The binder covers a mostly helical surface of the target, a DUF488 domain-containing protein, where nonpolar side chains lie among polar and charged ones. It is a nanobody, numbered sequentially along its chain rather than by an antibody scheme. All structures and binding effects here are computed, not measured, and may be mistaken.

Target sequence: MSDLALYTMGVYGSTEASFFKKLGQNNIDTFCDIRQRRGVRGSKYRYVNSLYLQEKLKTMGIAYHYVKALAPTNEIRSMQHADDFAKGVVKKDRTTLGTAFIHAYQSLILQPFDCEALLADLKAAHAQNVVFFCIEEWPEACHRSLVATELQQKFHLKLKHL

Starting nanobody: EVQLVESGGGLVQPGGSLRLSCAASGGTSSSRLMGWFRQAPGKEREFVAAIALSSGLTAYADSVKGRFTISADNSKNTAYLQMNSLKPEDTAVYYCAKLSSSGRADWGQGTLVTVSS

Every change is made in the nanobody, and each mutant is compared with the baseline, the best design so far.

Problem: In CDR1, Arg32 rests against target Glu75, while CDR3's Ser100 grazes target Asn74, Glu75 and Ser78. What does Arg32Lys + Ser100Asp do?

Solution: The pair is predicted to be neutral and is not kept. Lys32 preserves the charge and the Glu75 contact. Asp100 forms a backbone hydrogen bond with target Ser78, which binder Leu99 now also touches, to no net advantage.

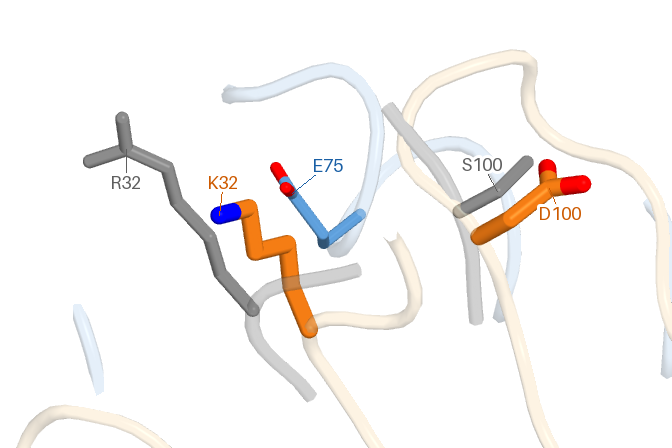
Ser100Asp and Arg32Lys near target Glu75, with old side chains gray, new ones orange and target residues blue. Here and below, any dashes link polar atoms that lie close in one sampled model; some don't hold up in repeat predictions, and the text doesn't count them.

Problem: Thr58 in CDR2 brushes target Ser107 and Leu108. How does Thr58Arg fare?

Solution: Predicted binding is weaker. The mutant has no reliable pose, and threonine's slight contacts do not explain the loss.

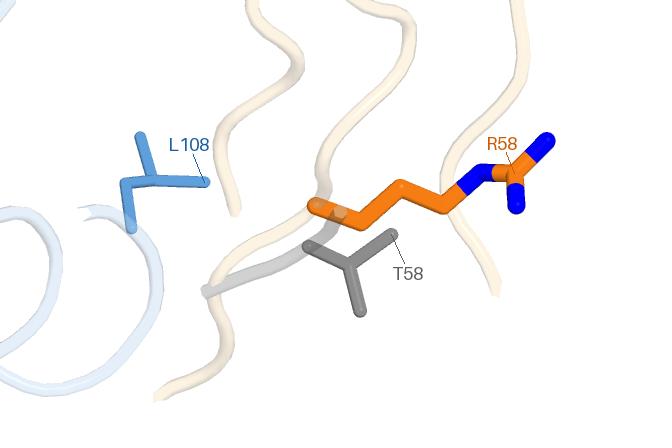
Thr58Arg with target Leu108.

Problem: CDR2's Ala52 lies against target Leu108, which Thr58 only skims. What about Ala52Leu + Thr58Arg?

Solution: This mutant is expected to enhance affinity and becomes the baseline. Leu52 packs against Leu108, while Arg58 stays peripheral. Since Thr58Arg alone loses ground, the gain points to position 52, where a longer side chain probably covers Leu108 better.

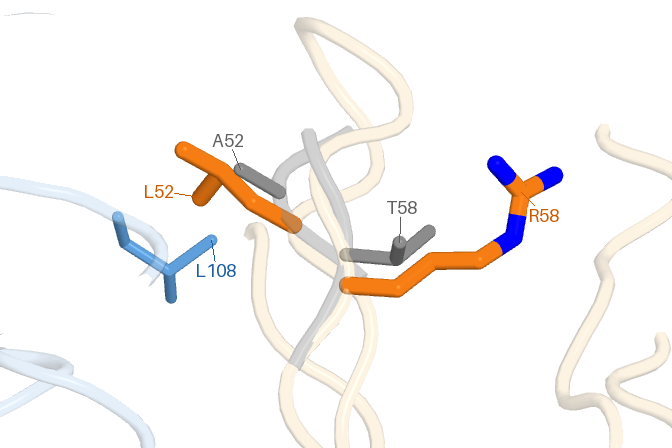
Thr58Arg and Ala52Leu with target Leu108.

Problem: Leu57 in CDR2 also leans on target Leu108. What follows from Leu57Asn?

Solution: The change is predicted to diminish binding, and the pose becomes uncertain. A polar amide is probably a poor substitute in a leucine-to-leucine contact.

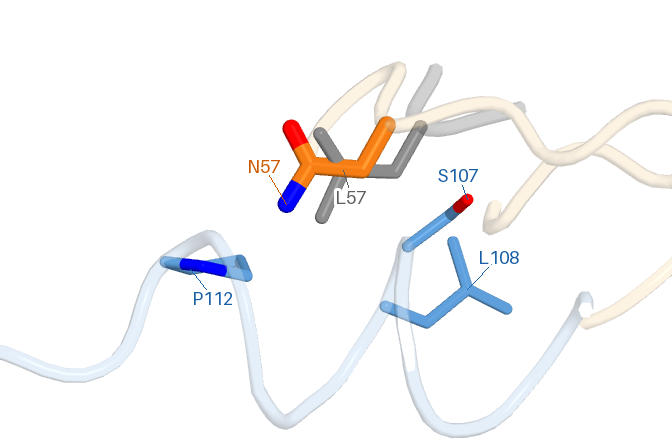
Leu57Asn with target Ser107, Leu108 and Pro112.

Problem: CDR3's Ser101 makes a backbone hydrogen bond with target Asn74. What is the effect of Ser101Met?

Solution: It is expected to reduce affinity, and no dependable pose emerges. Methionine could in principle keep a backbone bond, so its bulk may instead disturb the loop.

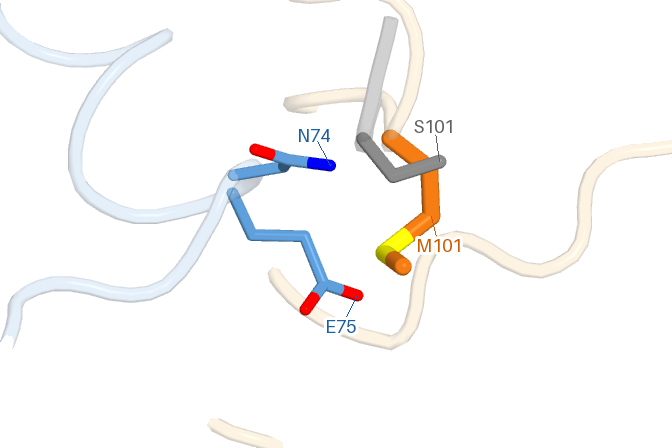
Ser101Met with target Asn74 and Glu75.

Problem: Ser31 in CDR1 has no steady contact, Arg32 now only grazes target Glu75, and Leu57 and CDR3's Leu99 meet target Leu108 and Met79, respectively. What does Ser31Ile + Arg32Lys + Leu57Ala + Leu99Asn do?

Solution: Predicted binding is far weaker, with no trustworthy pose. Losing two nonpolar contacts is a plausible cause, though the four changes cannot be separated.

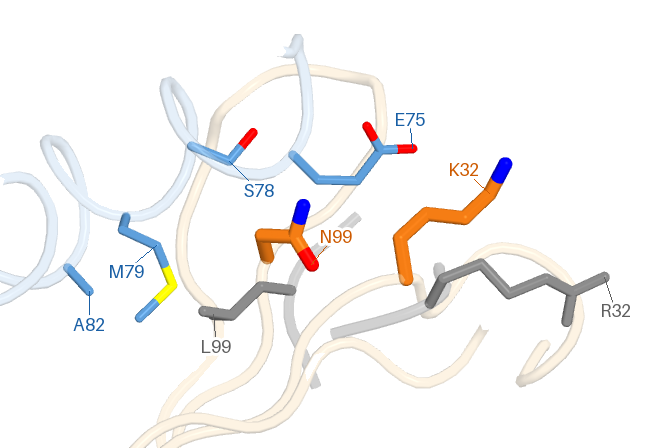
Leu99Asn and Arg32Lys with target Glu75, Ser78, Met79 and Ala82.

Problem: Ala59 in CDR2 lightly touches target His103, Ala104 and Ser107. How does Ala59Glu compare?

Solution: It is predicted to be strongly deleterious. The pose is unresolved, but there may be too little room beside this helix for a long, charged side chain.

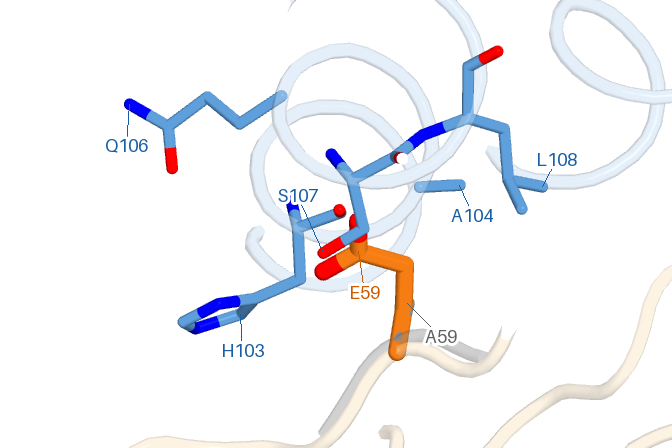
Ala59Glu, laid onto the baseline's pose, with target His103, Ala104, Ser107 and Leu108.

Problem: CDR1's Leu33 sits against target Glu75 and Met79. What happens with Leu33Phe?

Solution: The change is expected to reduce affinity sharply, and the binder cannot be placed reliably. Both residues are nonpolar, so the likely trouble is the size and rigidity of the ring.

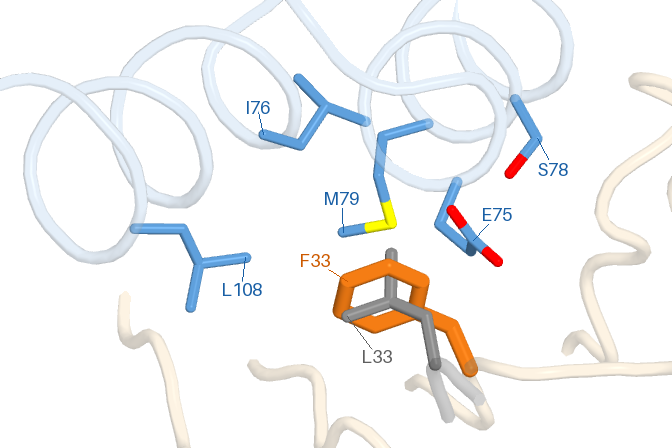
Leu33Phe with target Glu75, Ile76, Met79 and Leu108.

Problem: Leu99 packs against target Met79. What does Leu99Phe bring?

Solution: It is predicted to boost binding and joins the baseline. Phe99 keeps Met79 and adds target Glu75 and Ser78, although framework Arg45 loses its contact with target Ala86. The broad ring probably covers more of the helix, and methionine is a good partner for aromatics.

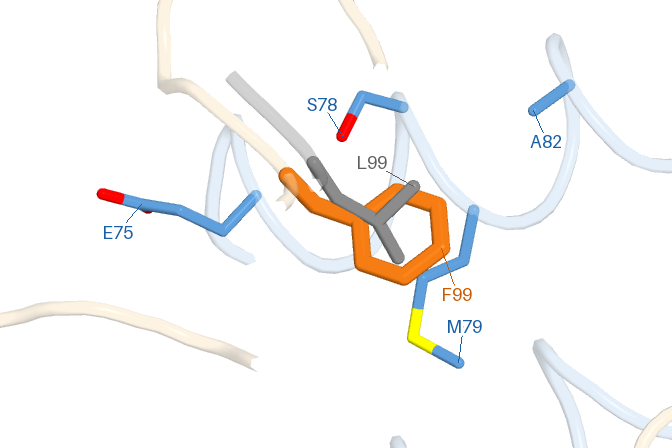
Leu99Phe with target Glu75, Ser78, Met79 and Ala82.

Problem: Leu57 now touches target Leu108 and Pro112. Phe99 covers target Glu75, Ser78 and Met79, Ser100 skims that helix, and Ser101 bonds to target Asn74. What about Leu57Ser + Phe99Tyr + Ser100Thr + Ser101His?

Solution: The set is predicted to diminish binding greatly and yields no reliable pose. A polar residue at 57 and a larger one at 101 echo earlier losses, but no single change can be blamed.

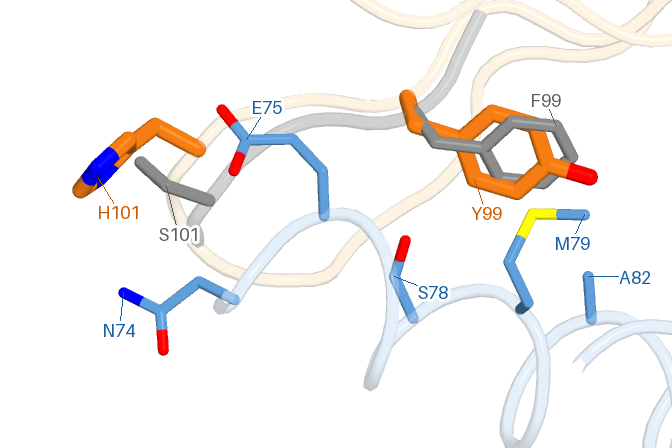
Phe99Tyr and Ser101His with target Asn74, Glu75, Ser78 and Met79.

Problem: Leu57 contacts target Leu108 and Pro112, Ala59 borders target His103, Ser101 bonds to target Asn74, and CDR3's Arg104 brushes target Ser78. How does Leu57Ile + Ala59Lys + Ser101Thr + Arg104Lys fare?

Solution: Predicted binding is much weaker, and the pose is uncertain. Three changes are conservative, which casts suspicion on the long, charged Lys59, though branching at 57 or 101 could also matter.

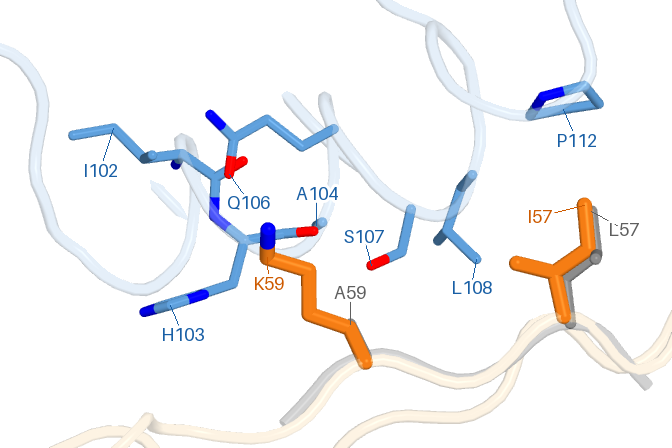
Ala59Lys and Leu57Ile, laid onto the baseline's pose, with target His103, Ala104, Leu108 and Pro112.

Problem: Gly103 in CDR3 makes only glancing contact with target Ser78. What is the effect of Gly103Leu?

Solution: The change is predicted to be beneficial and is carried forward. Leu103 packs against target Asn74, Arg77 and Ser78. It probably fills space that glycine leaves empty, since even polar side chains offer carbon atoms to lean on.

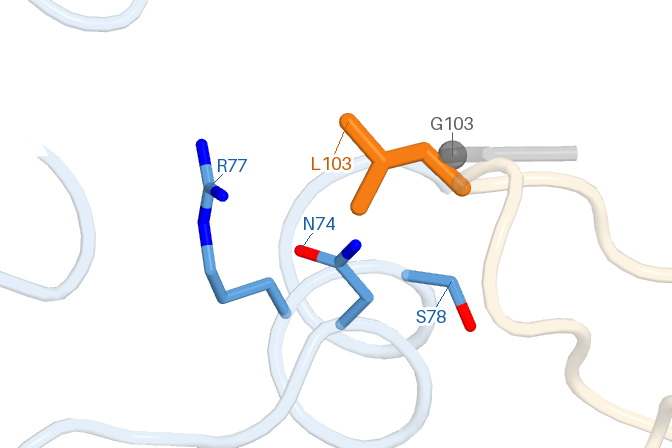
Gly103Leu with target Asn74, Arg77 and Ser78.

Problem: Arg32 skims target Glu75, and Ser100 skims target Asn74, Glu75 and Ser78. What does Arg32Ser + Ser100Phe do?

Solution: Predicted binding is about the same, so the baseline stands. Both new residues touch the target just as lightly, suggesting that these positions sit at the rim.

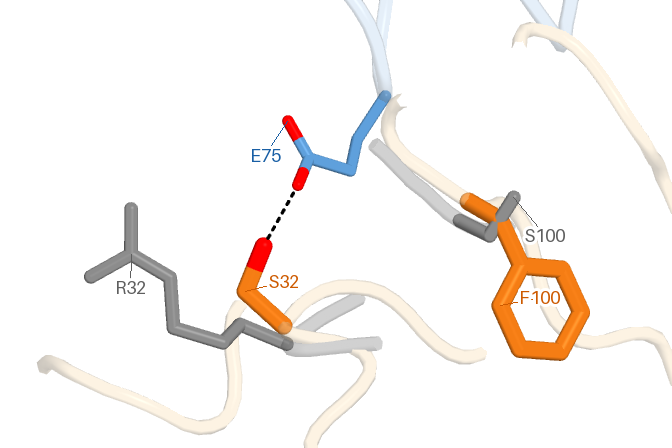
Ser100Phe and Arg32Ser with target Glu75.

Problem: Arg32 grazes target Glu75, and Leu33 now meets target Glu75, Ile76 and Met79. Leu57 rests on target Leu108, and Leu103 on target Asn74, Arg77 and Ser78. What follows from Arg32Tyr + Leu33Phe + Leu57Ala + Leu103Ser?

Solution: This mutant is expected to reduce affinity severely and has no dependable pose. Leu33Phe is costly even alone, and shortening two other packing leucines may add to the damage.

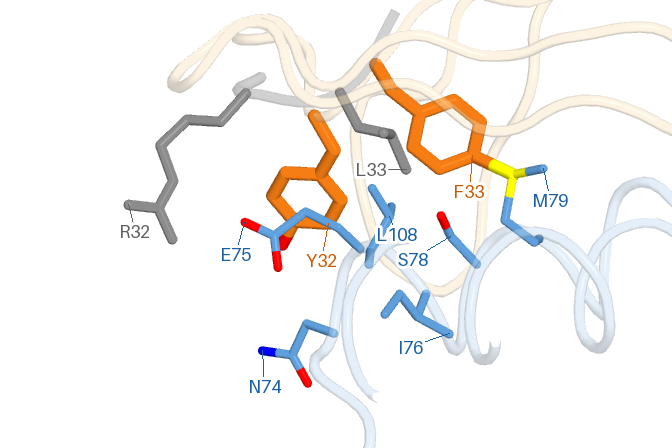
Leu33Phe and Arg32Tyr with target Glu75, Ile76, Met79 and Leu108.

Problem: Leu33 lies against target Glu75, Ile76 and Met79. How does Leu33Tyr compare?

Solution: It is predicted to be highly deleterious, with no reliable pose. As with phenylalanine, the ring probably overfills a space that suits leucine.

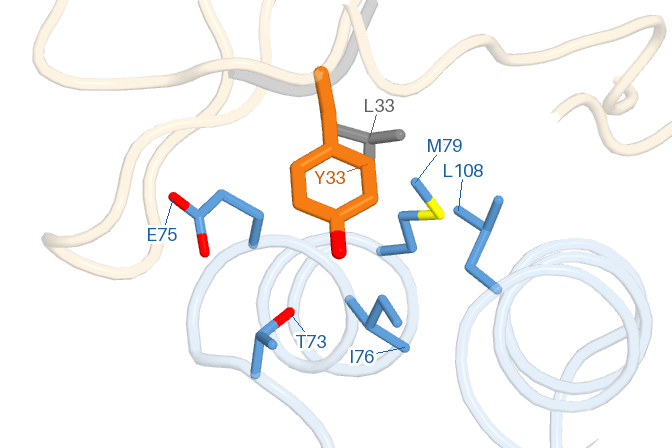
Leu33Tyr with target Glu75, Ile76, Met79 and Leu108.

Problem: Leu52 contacts target Leu108, and its neighbor Leu53 has no steady partner. In CDR3, Ser100 brushes target Asn74, Glu75 and Ser78, and Ala105 brushes target Ala82. What about Leu52Gln + Leu53Thr + Ser100Phe + Ala105Ser?

Solution: Predicted binding is stronger, and all four changes enter the baseline. Gln52 still packs against Leu108, suggesting that reach matters more there than a purely nonpolar side chain. Thr53 has no steady contact, Phe100 stays marginal, and Ser105 lightly touches target Ser78 and Ala82. These contacts do not explain the gain.

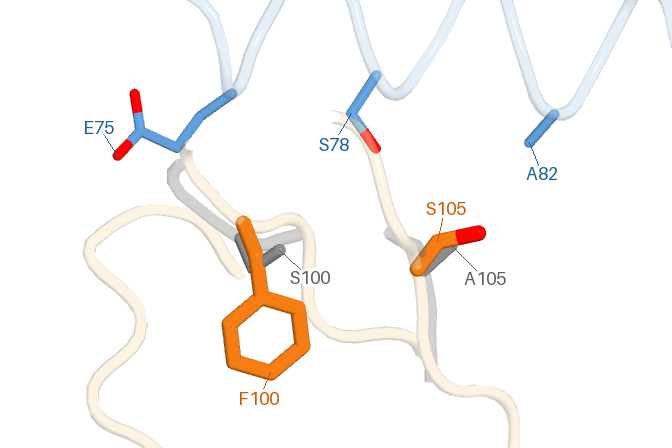
Ser100Phe and Ala105Ser with target Glu75, Ser78 and Ala82.

Problem: Arg32 grazes target Glu75, Arg58 target Ser107 and Leu108, and Phe100 target Asn74, Glu75 and Ser78. CDR3's Ser102 has no steady contact. What does Arg32Tyr + Arg58Thr + Phe100Asp + Ser102Lys do?

Solution: It is predicted to be neutral and is set aside. Tyr32 and Thr58 remain peripheral, Asp100 makes a backbone hydrogen bond with target Ser78, and Lys102 brushes that serine. Binder Leu33 gains target Leu108, while Gln52 loses it and Phe99 loses target Glu75, so the shifts may cancel.

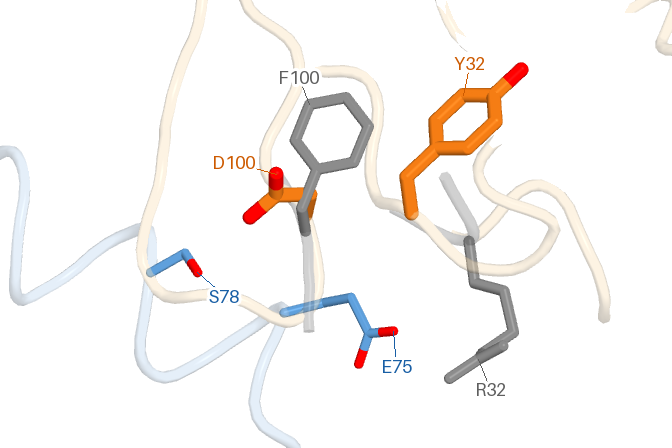
Phe100Asp and Arg32Tyr with target Glu75 and Ser78.

Problem: Arg58 lightly contacts target Ser107 and Leu108. What is the effect of Arg58Lys?

Solution: Affinity is expected to stay about the same, and arginine is retained. Lys58 has the same charge and faint contacts. Binder Leu57 stops packing against Leu108, without evident cost.

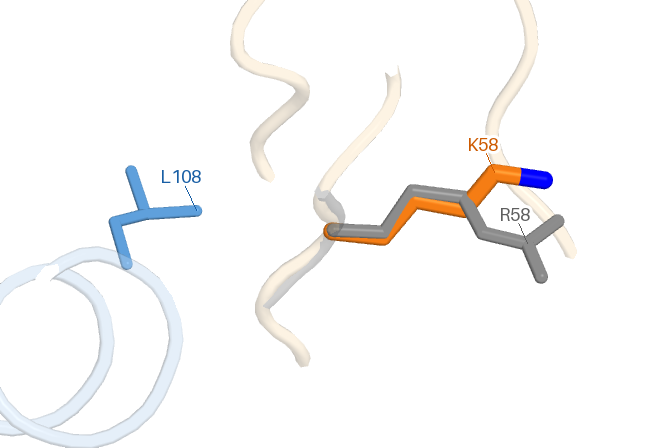
Arg58Lys with target Leu108.

The best design overall carries Ala52Gln + Leu53Thr + Thr58Arg + Leu99Phe + Ser100Phe + Gly103Leu + Ala105Ser. Its predicted binding is far stronger than the starting nanobody's, and its interface is modelled with confidence.

Final nanobody: EVQLVESGGGLVQPGGSLRLSCAASGGTSSSRLMGWFRQAPGKEREFVAAIQTSSGLRAYADSVKGRFTISADNSKNTAYLQMNSLKPEDTAVYYCAKFFSSLRSDWGQGTLVTVSS

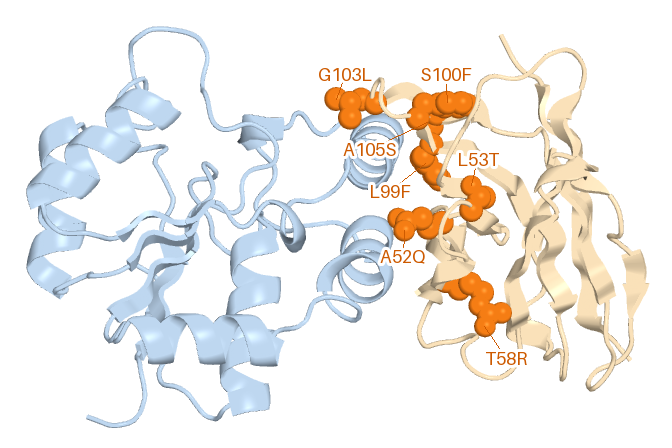
The final complex, with the target pale blue, the binder pale orange and side chains that differ from the start as orange spheres.

Against this target, the predictions favor well-fitted packing around Met79 and Leu108. Target Met79 is surrounded by binder Leu33, Phe99 and framework Phe47, while framework Phe37 meets target Ala100. Target Leu108 is best served by leucine at binder position 57 and a side chain longer than alanine at 52. Binder Leu103 extends the packing to target Asn74 and Arg77. Backbone hydrogen bonds link binder Tyr60 to target His103, binder Ser101 to target Asn74, and binder Arg104 to target Ser78.

The predictions also favor keeping binder positions 59 and 101 small, while 32 and 100 accept varied side chains and 58 depends on context. They argue against aromatic rings at 33, polar or shortened residues at 57, long charged ones at 59 and bulk at 101.